# A minibinder against NusB

The target is the transcription antitermination factor NusB, from Pseudomonadota.

Target sequence: MTTSSTPAKSARRKARELALQGLFEWLLAGTDAGAIEAFLHERYPTIKLDRELFESLLHGCIREAAALDEALQPYLDRPSRELSPVEHALLLLGAYEMRFLPEVPYKVIINEAVDLA

Starting binder: MSSSSRIKPYIIKILLLLLVDENVSKEAVSKVIDELSDDFSEDERDDYLDVIYELRQIIKKKQQ

A model of the two together, with the target as the first chain:
């Protein structure tokens, strides 16, 4: 019995991991999305990832953050600014995928968010 | 940065509440909840039981 993931699945998981790191940086420092991309490329120059997904997640979450925060707020037990940066980034990422990436099954979105945590 | 043992159940709860409110069918949401419940390891199960129970009550209330 072999355990394996397809190259495309692994590349998408890497894209989410890197997007989470980028969102974490944005939440902490407010760094521009382009600068975050440059920083992550410098840190991980040979990483294999789904670049389109990574760019979509990072730029999309930053672009939509105000709307996503507003959508999430009714369900939070505290103001979004009181969330830890990790919690906040995970919620932004999951909410973005639910609204803007309809091809991703909801179970996958939630399982990937849990795995990233 | 925190390694809070409650981050995973909290993320699940918030995302599922958002899903319930976004006009997704009650059957689709219930199916996602059931599939997630089947995937929980025994180590994770107690952390999620209260969340899953709460979500199922919200779905039942919405049906009525």

Every structure and outcome here reflects a model's prediction of the interface, and none was measured in a lab.

## Along the binder's first helix

Trial 1 paired I7R with D21L, and predicted affinity went down relative to the incumbent, the best design so far and at this point the starting one. In the binder's first helix, I7 had rested against target E87, while D21 had hydrogen-bonded to target Y75. Leucine cannot make that bond, and arginine put a long, charged chain in place of a compact, nonpolar one. The variant could not be placed reliably, so either edit may have been responsible.

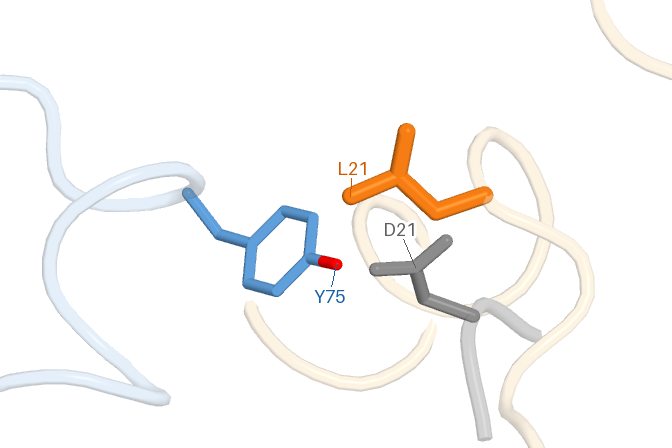
D21L near target Y75, with the variant laid onto the earlier design's pose; in close-ups, the old side chain is gray, the new one orange and target residues blue. Each close-up shows one of several predicted models, with close polar atoms joined by dashes; a bond that most other predictions lack is treated as absent in the text.

With I14M and L19V in trial 2, predicted binding suffered. Binder I14 had lain against target Y75, L76 and L91, and binder L19 against target M98 and Y106. Valine is shorter than leucine and less comfortable in a helix, while methionine is more flexible than isoleucine. Either might have loosened the fit, but no dependable pose emerged to show how.

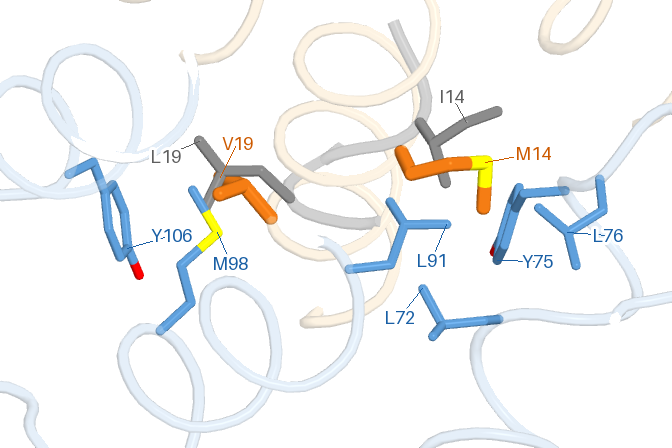
I14M and L19V with target L72, Y75, L76, L91, M98 and Y106.

Trial 3's I14W and L15F variant was predicted to engage the target less strongly than the incumbent did. Binder L15 had sat over target G94, among L91, M98 and I110. A glycine leaves a hollow in a helix surface, but only a limited one. Large rings at both neighbouring binder positions may have overfilled the space, although the variant's placement was too uncertain to confirm this.

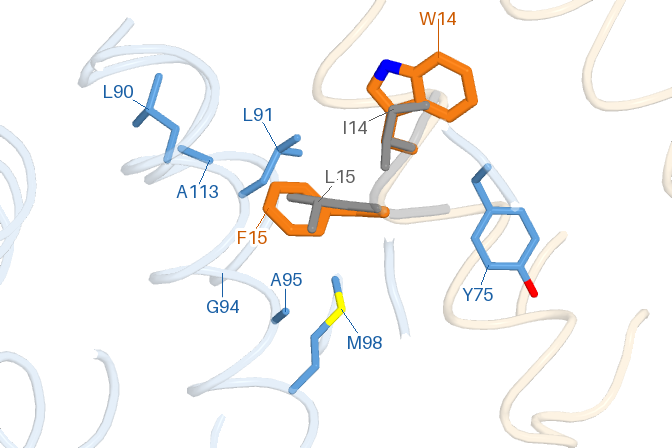
L15F and I14W with target Y75, L90, L91, G94, A95, M98 and A113.

## The edge near target E87

In trial 4, M1L and I7L left predicted affinity about level. The binder's first residue had no lasting contact with the target in either form. Binder L7 kept the contact with target E87 and also reached L90 and A117, but binder Y10 lost its hydrogen bond to the backbone of target D77 and its contact with L83. Gains and losses may have cancelled, and the starting design remained the incumbent.

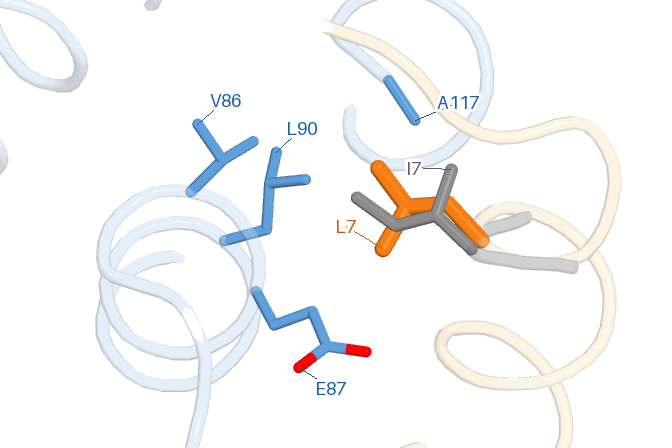
I7L with target V86, E87, L90 and A117.

As for I7V and E22M in trial 5, predicted binding was essentially unaffected. The smaller V7 still touched target E87. Farther along the helix, binder E22 had formed a salt bridge with target R99, whereas M22 leaned against M98 and R99. Binder L18 also lost touch with target Y75. Nonpolar contact could apparently stand in for the charge pair, but neither edit was kept.

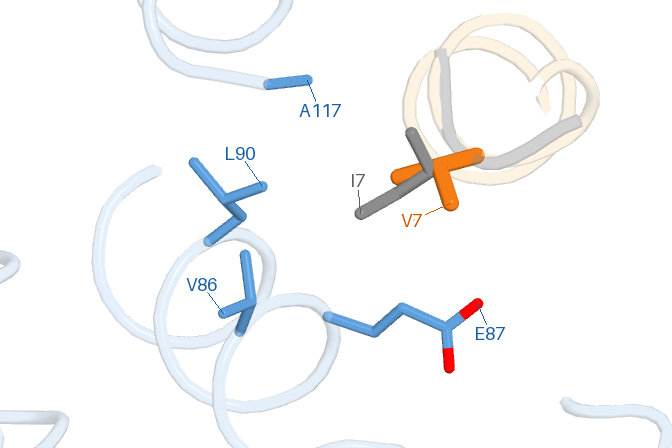
I7V with target V86, E87, L90 and A117.

## The pocket between target A71 and A95

The L18Y and E35R variant of trial 6 was expected to bind less strongly than the incumbent. Binder L18 had nestled among target A71, Y75 and A95, where tyrosine's hydroxyl might have been buried without a partner. On the binder's second helix, E35 had touched target K107, so arginine would have brought like charges together. Both explanations were plausible, and without a trustworthy pose neither could be singled out.

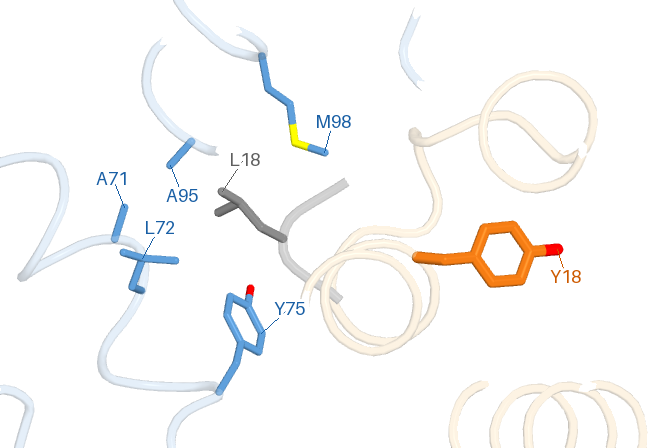
L18Y near target A71, L72, Y75, A95 and M98, with the variant laid onto the earlier design's pose.

Trial 7 combined L18F with D21H, and predicted affinity went up. Binder F18 kept target A71 and A95 as neighbours, gave up Y75, and reached L72, M98 and R99. The small alanines probably left room for a ring that leucine had not filled. Binder H21 lost the aspartate's hydrogen bond to target Y75 but lay against both Y75 and A71. Broader nonpolar contact likely explained the gain, with credit belonging to the pair. Both edits entered the incumbent.

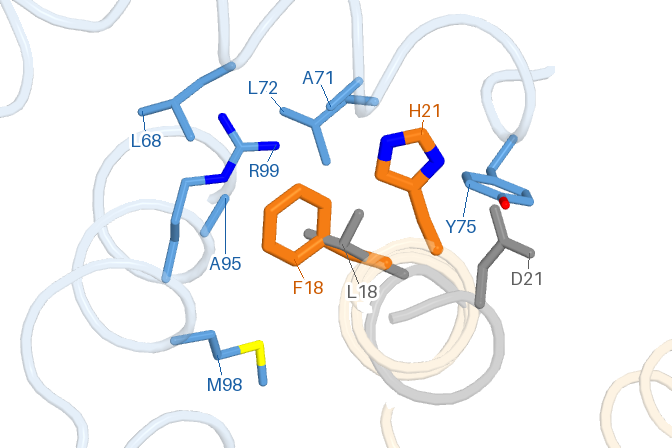
L18F and D21H with target L68, A71, L72, Y75, A95, M98 and R99.

## The flanks at target L76 and Y106

With I14M and L16A in trial 8, predicted binding hardly changed, and the incumbent stayed. Binder M14 touched target Y75, L76 and L91, just as isoleucine had, while A16 no longer held leucine's contact with target I110. Elsewhere, binder F18 reached target L68, and binder Y10 lost its hydrogen bonds and packing with target D77. Methionine's acceptability here cast suspicion on L19V in trial 2, though the background had changed.

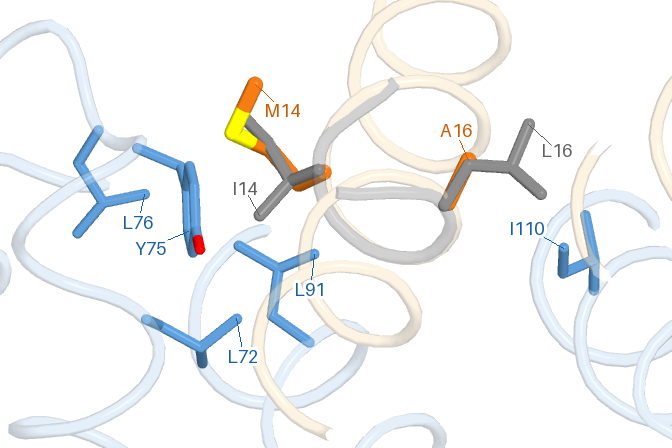
I14M and L16A with target L72, Y75, L76, L91 and I110.

Trial 9's variant, carrying L16A and V24L, was predicted to hold the target less tightly than the incumbent did. Binder A16 only grazed target I110. In the loop after the binder's first helix, L24 touched target Y106 as valine had. Since L16A had been tolerated alongside I14M, the loop may have preferred the more compact valine, but the contacts did not settle the cause.

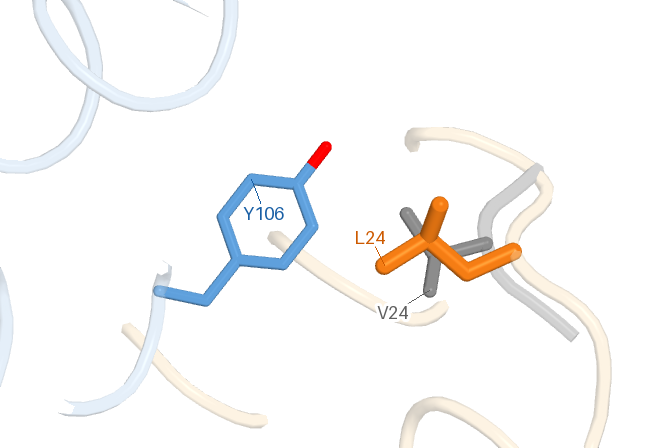
V24L with target Y106.

For I14M and L55A in trial 10, predicted affinity stayed roughly flat, and neither edit was adopted. Position 55, in the binder's third helix, had no regular target contact before or after. Binder M14 again kept isoleucine's partners and F18 again reached target L68, while Y10 lost its packing and backbone hydrogen bond with target D77. The recurrence suggested that methionine subtly shifted how the helix sat.

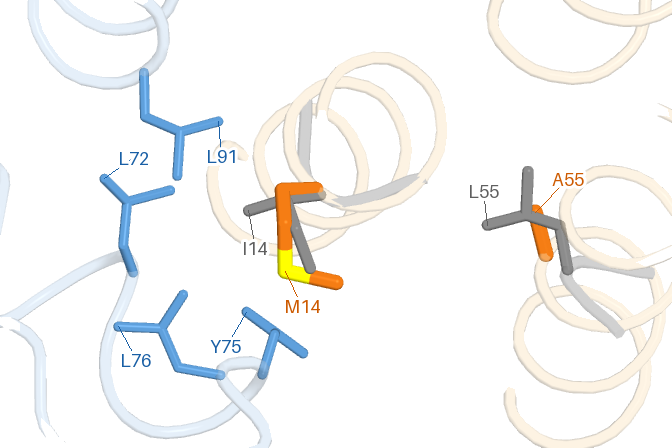
I14M and L55A with target L72, Y75, L76 and L91.

## The groove around target L91 and M98

When trial 11 introduced F18Q and L19V, predicted binding suffered badly. Glutamine put a polar amide where the binder's ring had met target A71, L72, A95, M98 and R99. Burying an amide is costly unless its hydrogen bonds are satisfied. Valine may also have fallen short of target M98 and Y106. The model found no convincing pose, so these remained inferences.

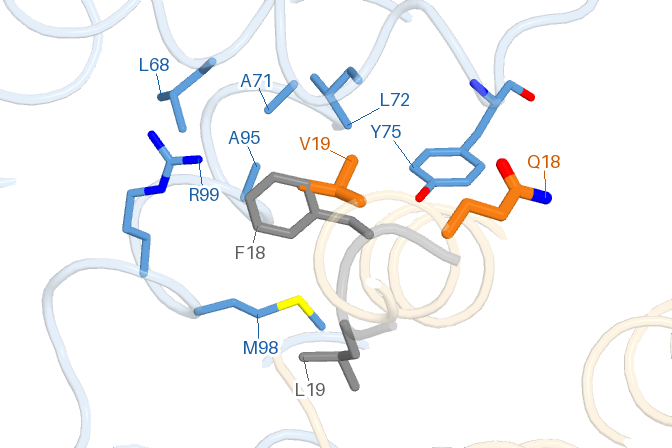
F18Q and L19V near target L68, A71, L72, Y75, A95, M98 and R99, with the variant laid onto the earlier design's pose.

The I11V and F18L variant in trial 12 was expected to engage the target far less strongly than the incumbent did. Binder I11 had packed against target L90 and L91, and valine offered a shorter reach. F18L restored the starting leucine, which had covered less of the pocket. Trimming both nonpolar anchors probably cost too much buried surface, though the pose was again unreliable.

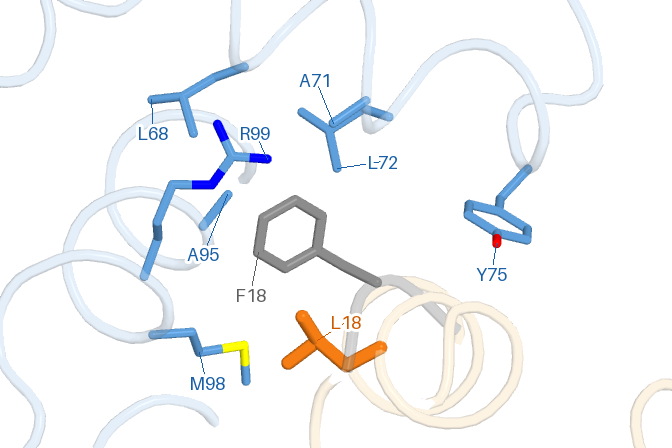
F18L near target L68, A71, L72, Y75, A95, M98 and R99, with the variant laid onto the earlier design's pose.

## The rim near target L83 and V114

Trial 13 made the edits Y10F and S37V, and predicted affinity rose. Binder Y10 had hydrogen-bonded to target D77 and touched L83. Lacking the hydroxyl, F10 left D77 and settled among target L76, L83, E87 and L91, a largely nonpolar patch suited to a bare ring. Binder I7 also reached target A117, K8 hydrogen-bonded to the backbone of target V114, and L36 met target K107. Binder position 37 stayed off the interface, but valine could have contributed through the fold. Both edits were carried forward.

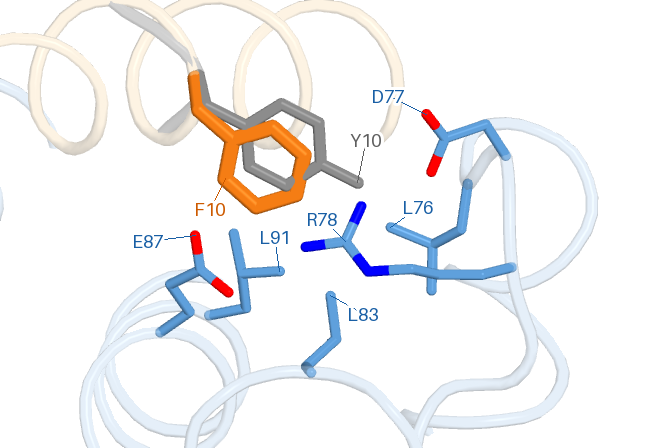
Y10F with target L76, D77, R78, L83, E87 and L91.

As for K8R and V24D in trial 14, predicted binding weakened. Binder R8 kept lysine's contacts with target V114 and A117 and added a hydrogen bond to the A117 backbone. However, binder D24 lost valine's contact with target Y106, binder L15 parted from target I110, and binder H21 from target A71. The extra bond probably could not offset the lost packing, and a carboxylate was a poor substitute for valine against an aromatic ring.

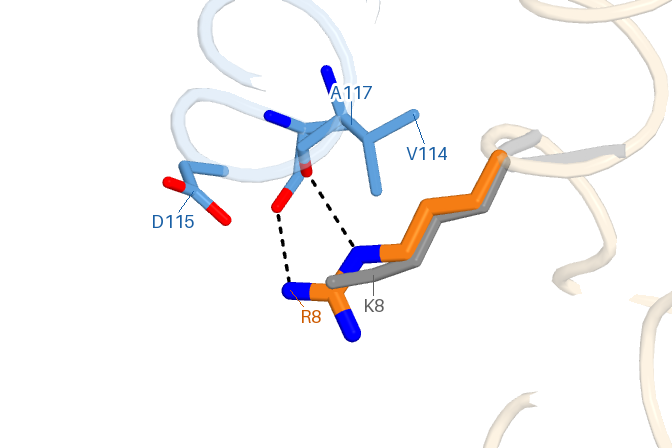
K8R with target V114, D115 and A117.

## The surface around target L72

Trial 15's I14M and L49R variant was predicted to bind more strongly than the incumbent, and replaced it. Binder M14 retained target Y75, L76 and L91 and now reached L72, although binder K8 lost its hydrogen bond to the backbone of target V114. Position 49, in the binder's third helix, made no sustained target contact in either form. I14M had brought no gain in earlier combinations. Perhaps it fitted better beside F10, which had no bonds to target D77 to lose, or perhaps R49 helped indirectly.

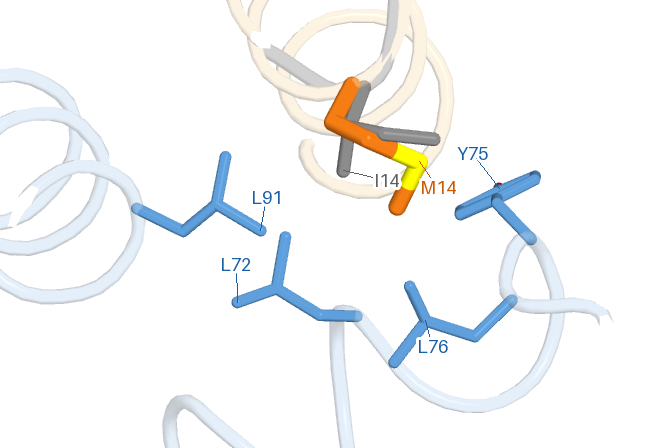
I14M with target L72, Y75, L76 and L91.

In trial 16, F18I and E35T sent predicted affinity sharply down. Binder I18 still touched target A71, L72, A95 and M98, but not L68 or R99, which the ring had reached. Binder position 35 only brushed target K107 before and after, though threonine removed a nearby negative charge. Binder K8 regained its bond to target V114 and lost its packing against A117. An underfilled pocket was the likeliest cause, consistent with trial 12, although F18I was not tested alone.

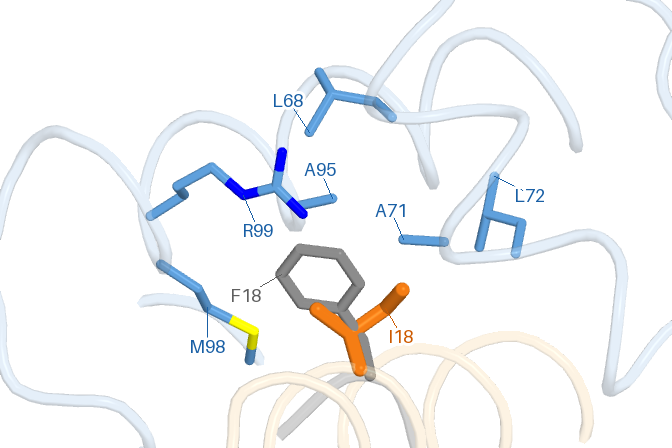
F18I with target L68, A71, L72, A95, M98 and R99.

## The whole interface

The best design came from trial 15 and carried Y10F, I14M, L18F, D21H, S37V and L49R. It had a confidently modelled interface and was predicted to bind far better than the starting design.

Final binder: MSSSSRIKPFIIKMLLLFLVHENVSKEAVSKVIDELVDDFSEDERDDYRDVIYELRQIIKKKQQ

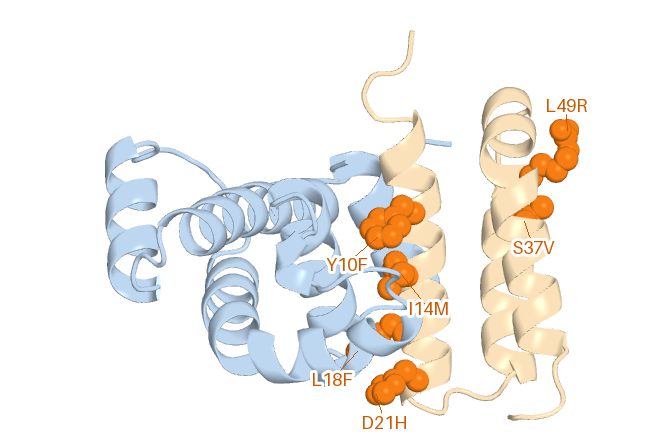
The final complex, with the target pale blue, the binder pale orange and side chains that differ from the start as orange spheres.

The predictions favor a continuous nonpolar face on the binder's first helix. Its clearest anchor is phenylalanine at position 18, in the pocket lined by target L68, A71, L72, A95, M98 and R99. They also favor phenylalanine at 10 near target L83, methionine at 14 reaching target L72, and histidine at 21 against target Y75. Binder I11, L15 and L19 complete the face across target L90, L91, M98, Y106 and I110.

At the edges, the favored arrangement keeps binder V24 and V32 against target Y106 and L36 against target I110, with salt bridges from binder E22 to target R99 and binder D39 to target K107. Binder position 7 accepts several aliphatic side chains.

The predictions argue against smaller or polar residues at binder position 18, shortening I11 or L19, enlarging positions 14 and 15 together, replacing V24 with leucine or aspartate, and adding positive charge beside target K107. Because edits came in pairs, each warning is provisional. Overall, the predictions favor well-fitted nonpolar packing, even at the expense of hydrogen bonds.